Researcher: What is the target?

Modeller: An archease domain-containing protein from Bacillota, possibly just one domain of it. The site spans helices, strands and loops, mixing nonpolar patches with many acidic side chains.

Researcher: The target sequence is MSMAKGFLVVDHVADVRIKAWGEGFADVFSQVAKGMWSVMFGEAQIPAIDRWHIEVTGIDMEDLLIAFLNEQLVLFDTDGLVMAHIEELTIEAGPDGEELRLEAVLCGAPVSQVDANINVQIKAATFHGLELTPTEAWVTFDV

The starting design, a three-helix minibinder of 70 residues, is MSIDERLWRLAGAGPKGQERKRETRATMDAFDNAIQALKEIGSEEALVAIEILHVLQRLYPRIRAAEAAQ

Structure prediction before any mutation:
């Protein structure tokens, strides 16, 4: 029977946790990023009409991953950029070897060009429960 | 040994690197812990503070990078 009137109280979800895997850190980082955007936009088709560069540094791989994810969230907040896919991602030691440097080229679109509502807004990538190896990551996000 | 494994093993391995890792982790955890505590309060003032803390969480990597460049 259909309900002529009604409402549904939808319990808000605690933090989101994503498992990603691949062959090497570049794959793993790329898959965590894809997961993060999939949480926010679900099955939506994101147009690949813009390209932008991300450059971040980190003291180690864990710090670098968190920096990479949070930079994307900053760009979403400031510029409305939504990622469809990563065209290129490299990780190298910094000039003096004291830190790691990540450079990536992301493809996607301004949120105004995305024909979908945001599903869940991720506020930040955190170190809580963070696990990272060259083949797997677990990342927890504040929502 | 793969390049990934070399970078993983060597990055931040020295005493200064370990201290910087701990400090970064502690600072980011402090932001997250503060956010969780403010969510329990739930007042209008707490909600404003949460928004500010989320901004700090997202920007902290940039802040650390800028400090390192000084």
């Amino acid at each position: 029977m259909s309900m002529a009137k009604g409402f549904l109280v939808v319990d808000h979800v605690a933090d989101v946790r994503i498992k990603a895997w691949g062959e090497g850190f570049a794959d793993v980082f790329s898959q965590v990023a894809k997961g993060m955007w999939s949480v926010m936009f679900g099955e939506a088709q994101i147009p690949a009409i813009d390209r932008w560069h991300i450059e971040v540094t980190g003291i180690d791989m864990e710090d670098l991953l968190i920096a990479f994810l949070n930079e994307q969230l900053v760009l979403f907040d400031t510029d409305g950029l939504v990622m469809a896919h990563i065209e290129e991602l490299t990780i190298e030691a910094g000039p003096d070897g004291e830190e790691l440097r990540l450079e990536a080229v992301l493809c996607g679109a301004p949120v105004s060009q995305v024909d979908a509502n945001i599903n869940v807004q991720i506020k930040a990538a955190t170190f809580h429960g963070l696990e990272l190896t060259p083949t797997e990551a677990w990342v927890t996000f504040d929502v | 040994m793969s390049i990934d494994e070399r970078l993983w093993r060597l990055a931040g391995a020295g005493p200064k690197g370990q201290e910087r890792k701990r400090e970064t982790r502690a600072t980011m955890d402090a932001f997250d812990n503060a956010i969780q505590a403010l969510k329990e309060i739930g007042s209008e003032e707490a909600l404003v503070a949460i928004e500010i803390l989320h901004v700090l969480q997202r920007l902290y990597p940039r802040i650390r990078a800028a400090e390192a460049a000084q």

What do we judge changes by?

Modeller: All structures and binding outcomes here are computed, with no measurement behind them. Each step is compared with the working design, the best one up to that point.

Researcher: We begin in the binder's third helix, with R58→Q. What happens?

Modeller: Computed binding goes down sharply, so R58 stays. Arginine lies against the target's L73, K123 and A124, hydrogen-bonds to the K123 backbone and forms a salt bridge with D77. Glutamine keeps the backbone bond and touches L73 and V74, but offers D77 only a neutral hydrogen bond. The binder's Q57 also loses its bond to the target's D142. Arginine's charge and reach probably both matter.

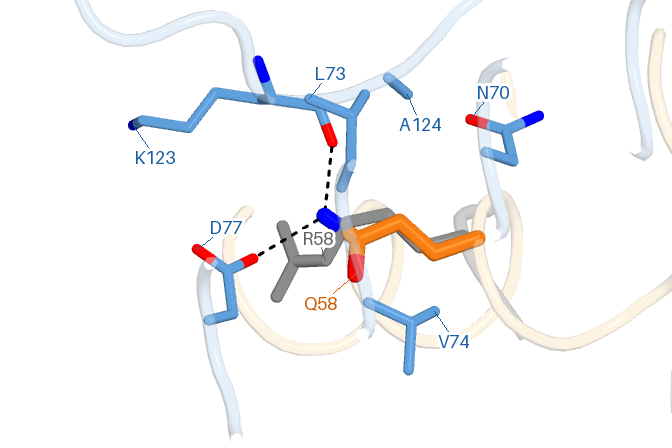
R58→Q, with the old side chain in gray, the new one in orange and target residues, including L73, D77 and K123, in blue. Here and below, any dashes link polar atoms that lie close in one sampled model; only those that persist from model to model count as bonds in the text.

Researcher: What about L7→V, in the first helix?

Modeller: It underperforms in silico and is dropped. Leucine nestles against the target's I91, E92, A93 and L100, whereas valine only grazes A93 and L100. The binder's W8 also slips off the target's T133. Valine is nonpolar too, but seems too short to fill this patch.

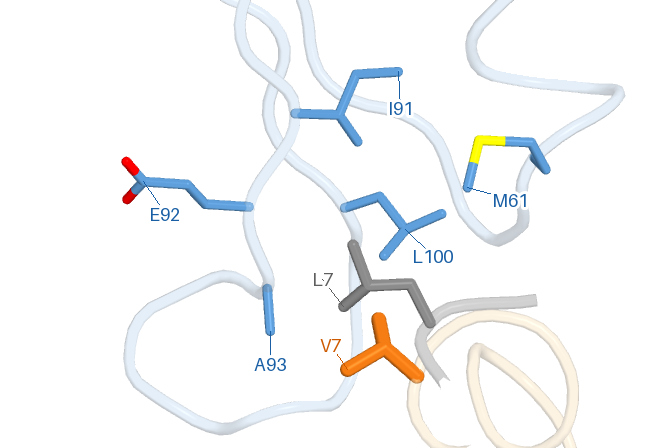
L7→V beside the target's I91, E92, A93 and L100.

Researcher: And I3→R, a turn earlier in that helix?

Modeller: The modelled interaction gets stronger, and R3 enters the working design. Isoleucine has no lasting contact with the target, while arginine hydrogen-bonds to the backbone of the target's I91. A long hydrogen-bond donor apparently uses a strand that the short hydrocarbon side chain cannot.

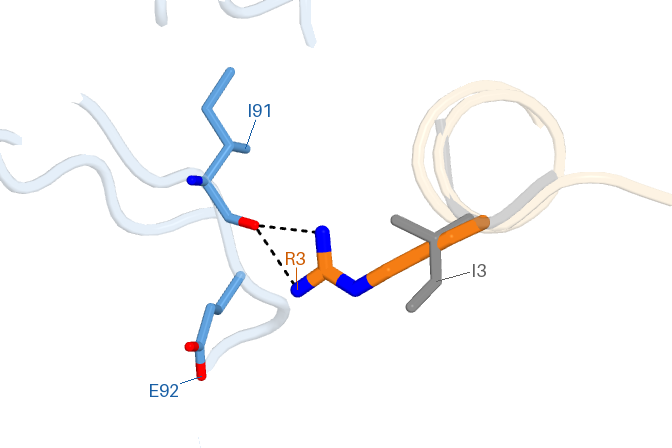
I3→R with the target's I91 and E92.

Researcher: How does D29→E fare, in the second helix?

Modeller: Computed binding is essentially unchanged, so D29 remains. Aspartate only brushes the target's F127, and glutamate finds no consistent partner. With the same charge and so little contact, there is presumably little to gain or lose.

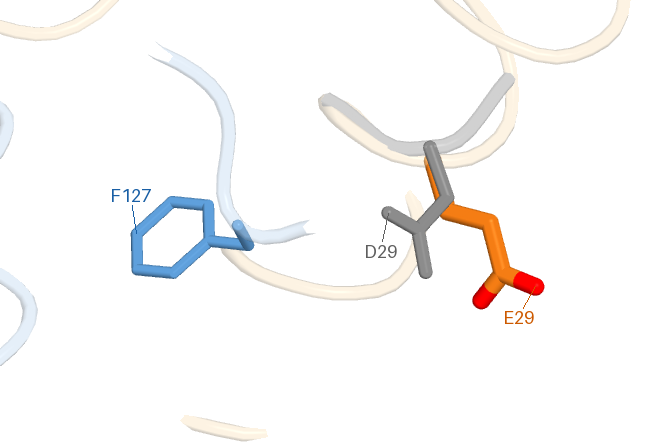
D29→E near the target's F127.

Researcher: What does R62→N do in the third helix?

Modeller: It is predicted to destabilize the complex and is not kept. Arginine's salt bridge with the target's E71 becomes a hydrogen bond from the shorter, neutral asparagine. As at binder position 58, an acidic partner seems better served by an opposite charge.

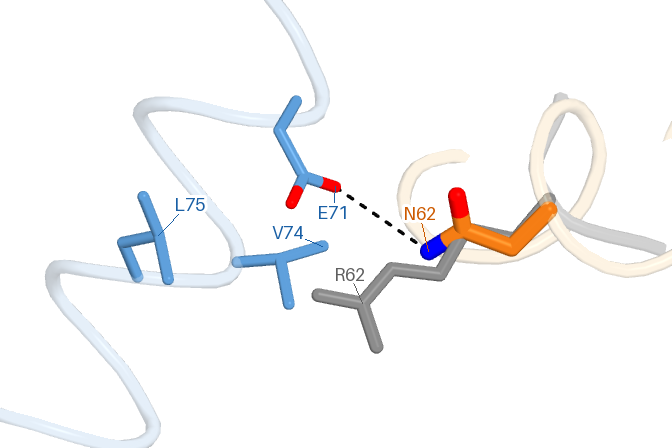
R62→N with the target's E71, V74 and L75.

Researcher: Now a pair: D32→Y in the second helix and E44→P in the third.

Modeller: Together they outperform the working design in silico, and both carry forward. Aspartate sits near the target's D142, where like charges would repel. Tyrosine removes that charge, lays its ring against the target's T126, H128 and D142, and hydrogen-bonds to D15. Binder position 44 stays off the interface with either residue. The contacts point toward tyrosine, but the two mutations are not separated, and proline could affect the binder's own shape.

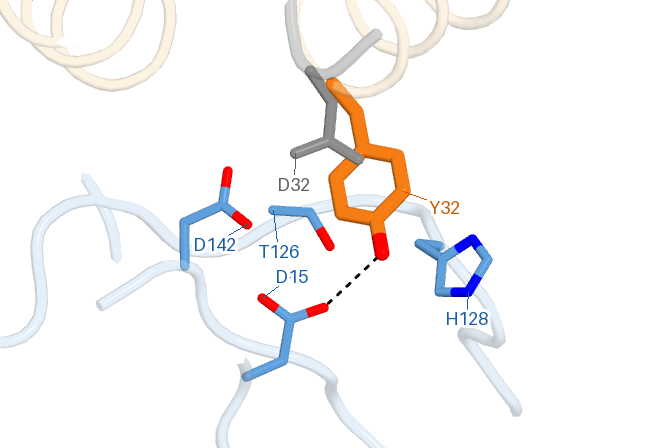
D32→Y among the target's D15, T126, H128 and D142.

Researcher: What comes of G14→S, M28→Q, Q57→M and A69→L together?

Modeller: The set is predicted to improve binding, and all four join the working design. S14, in the binder's loop, adds a hydrogen bond to the target's E98. Q28 rests on the target's F127 as methionine did, and position 69 makes no contact either way. M57 gives up glutamine's bond to the target's D142, but extends its packing from A124 to T126. Around D142, the binder's K39 gains a salt bridge and H54 a hydrogen bond, while Y32 loses contact. This step alone cannot assign the credit.

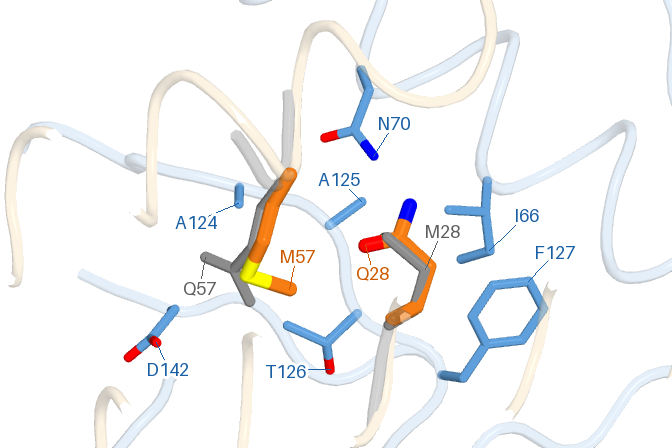
Q57→M and M28→Q with the target's A124, T126, F127 and D142.

Researcher: Then R3→F, E5→M, K39→L and R62→H?

Modeller: The modelled interaction gets much weaker, and none is adopted. F3 cannot make arginine's bond to the target's I91 backbone and merely skims that residue. L39 trades the salt bridge with the target's D142 for contact with V13, and H62 reduces the one with E71 to a hydrogen bond. Position 5 hardly reaches the target's P134 either way. The binder's L7 and R58 gain some packing, which apparently cannot offset the lost polar pairings, though no single mutation can be blamed.

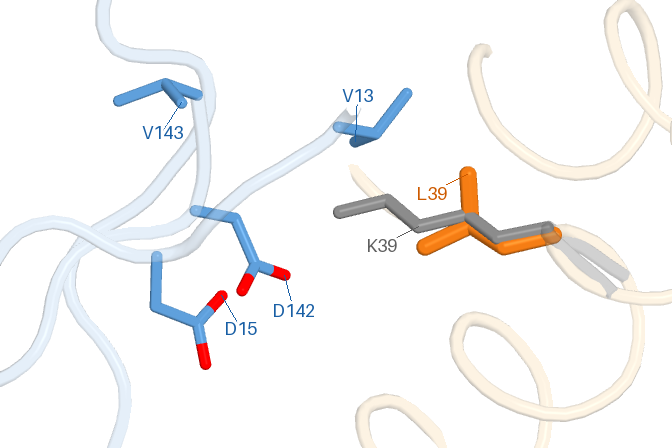
K39→L with the target's V13, D15 and D142.

Researcher: What about W8→M in the first helix, with Q28→M in the second?

Modeller: Computed binding goes down, so W8 and Q28 stay. Tryptophan spans the target's F25, T133 and P134, while methionine holds only F25. Position 28 contacts the target's F127 in both forms. Elsewhere, the binder's R25 gains a salt bridge with the target's E62, and H54 loses its bond to D142. Losing the broad ring is the likelier cause, though it is not isolated.

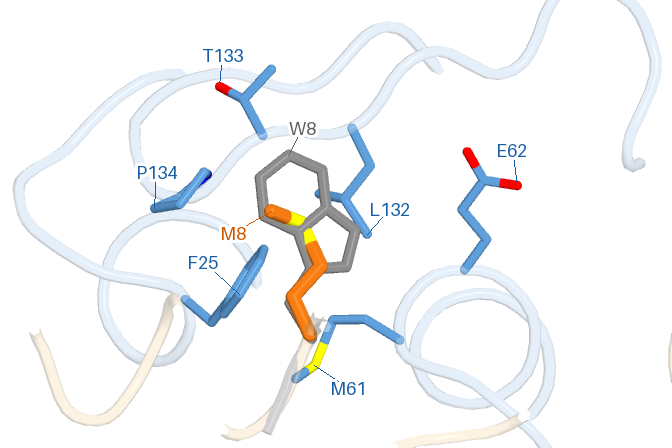
W8→M beside the target's F25, T133 and P134.

Researcher: And M57→Q on its own, restoring the starting residue?

Modeller: That is predicted to impair binding, and M57 is retained. Glutamine touches the target's A124 but not T126, and does not recover its earlier bond to D142. The binder's T24, H54 and R64 also lose contacts, although Y32 and R58 gain some. This isolates methionine as useful in the working design, probably because its flexible, nonpolar chain fits this surface and helps seat the neighbouring residues.

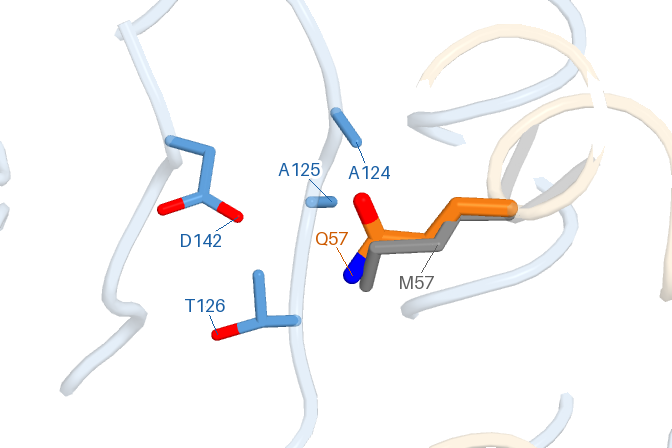
M57→Q with the target's A124, T126 and D142.

Researcher: How about A65→E, toward the end of the third helix?

Modeller: It underperforms in silico, so alanine stays. A65 lightly touches the target's T57, and glutamate makes no stable contact. That small change does not explain the result. Adding negative charge near an acidic surface is one possible cause.

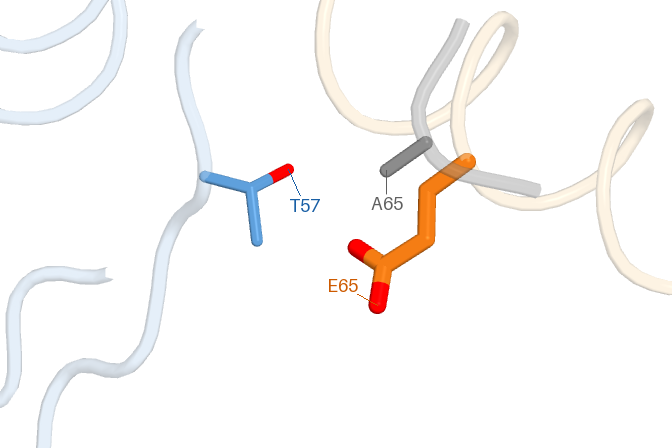
A65→E near the target's T57.

Researcher: What happens with the neighbours R58→F and L59→F?

Modeller: They are predicted to destabilize the complex severely, and both are discarded. F58 lies against the target's N70, V74 and A124, but can form neither the D77 salt bridge nor the K123 backbone bond. F59 loses leucine's contact with the target's V74. The binder's M57 and P61 lose packing too, and R20 switches from the target's E99 to E98. The loss at position 58 fits the glutamine result, though F59 may share the blame.

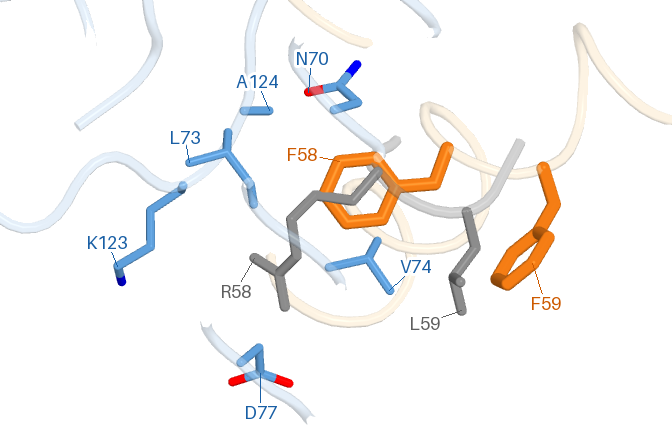
R58→F and L59→F with the target's N70, V74, D77 and K123.

Researcher: Next come A11→K, G17→S, Y32→H and P61→F.

Modeller: Computed binding falls steeply, and the working design stands. The binder cannot be placed reliably, so there are no new contacts to read. Beforehand, A11 sits against the target's L100, G17 grazes I59 and E98, Y32 engages D15, T126 and H128, and P61 meets A67. Larger residues at positions 11 and 61 might crowd the interface, but that is conjecture.

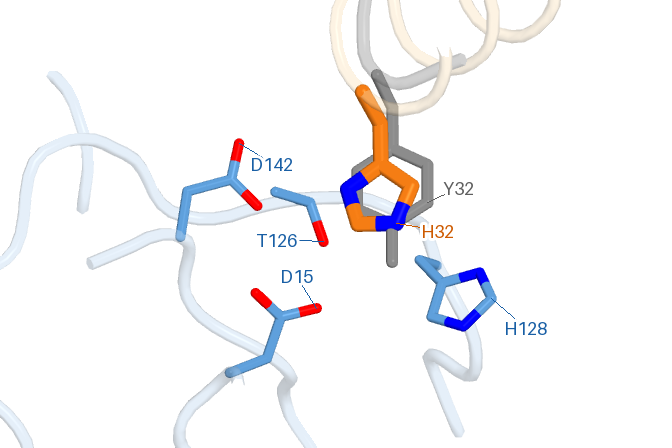
Y32→H with the target's D15, T126 and H128.

Researcher: And W8→Y with A30→L?

Modeller: The modelled interaction is about as strong as before, and neither is taken up. Tyrosine keeps the target's F25, exchanges T133 and P134 for M61 and E62, and hydrogen-bonds to E62 and the L132 backbone. The binder's A11 gains contact with the target's D60, while position 30 remains off the interface. Set beside the methionine result, this suggests that either aromatic ring can serve at position 8, through different contacts.

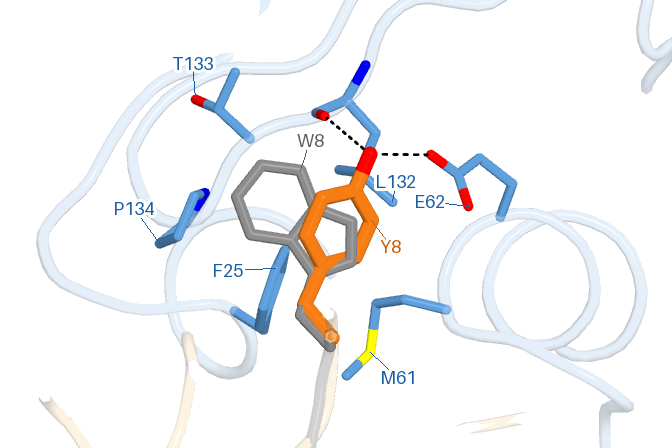
W8→Y with the target's F25, M61, E62 and L132.

Researcher: What of A11→K, R25→T, Y32→M and R64→N?

Modeller: This set underperforms badly in silico and is set aside. Again, no trustworthy arrangement of the complex emerges. The mutations replace A11 beside the target's L100, the Y32 ring and two arginines: R25, which pairs with the target's D60 and touches F127, and R64, which pairs with D63 and touches I59. Any of these changes could contribute.

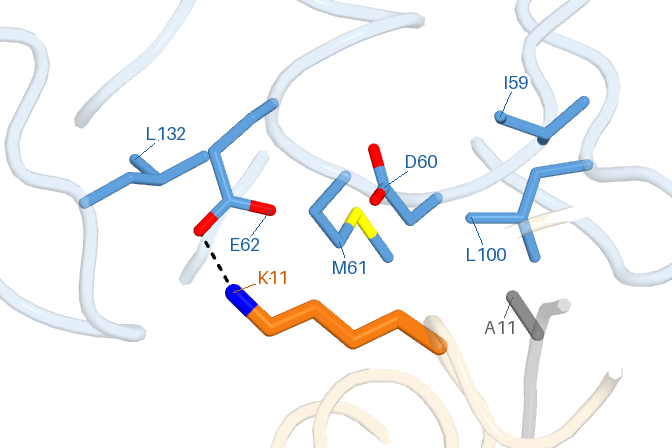
A11→K with the target's I59, D60 and L100.

Researcher: And R3→F, A11→K, R25→K and R64→K?

Modeller: They are predicted to impair binding greatly, so none carries forward. No mutated position holds a contact, even though the lysines at 25 and 64 preserve the charge. The binder's L7 also leaves the target's L100, G12 loses its backbone bond with I59, and R20 loses its salt bridge with E99. Every set containing A11→K fares far worse, suggesting that a long, charged side chain disrupts the loop's fit against L100. It never appears alone, however.

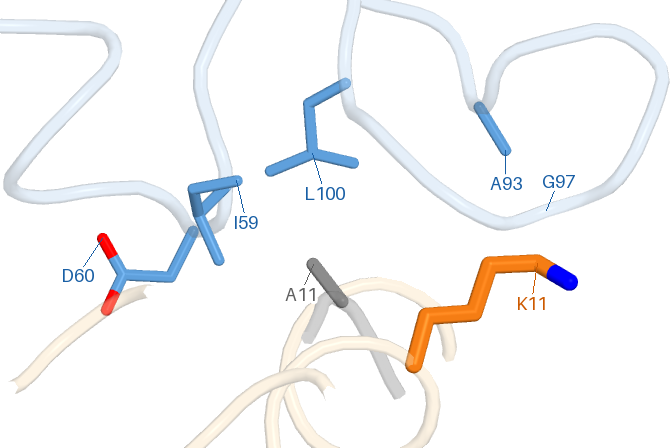
A11→K with the target's I59, A93 and L100.

Researcher: Which design is best overall?

Modeller: The one carrying I3→R, G14→S, M28→Q, D32→Y, E44→P, Q57→M and A69→L. It far outperforms the start in silico, with a confidently predicted interface, though whether it really binds is unknown.

Its sequence is MSRDERLWRLAGASPKGQERKRETRATQDAFYNAIQALKEIGSPEALVAIEILHVLMRLYPRIRAAEALQ

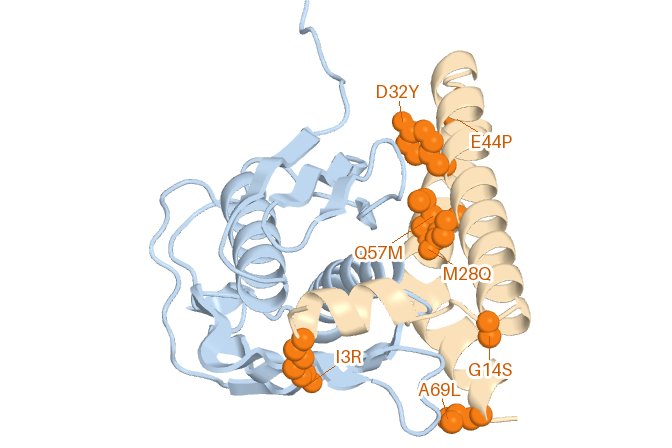
The final complex, with the target in pale blue, the binder in pale orange and side chains that differ from the start as orange spheres.

Researcher: So what does this target want from a binder?

Modeller: The predictions favor long, positive side chains facing its acids, especially the binder's R58 at the target's D77 and R62 at E71. They also favor R3 reaching the target's I91 backbone, L7 filling the patch around A93 and L100, and M57 covering A124 and T126. With less certainty, since these change only in groups, they favor an aromatic at position 8 by the target's F25, tyrosine at 32, a small residue at 11, and keeping the salt bridges of the binder's R25, K39 and R64.

They argue against neutralizing those charge pairs, shortening L7, putting glutamate at position 65 and, probably, placing an acid beside the target's D142 or a lysine against its L100.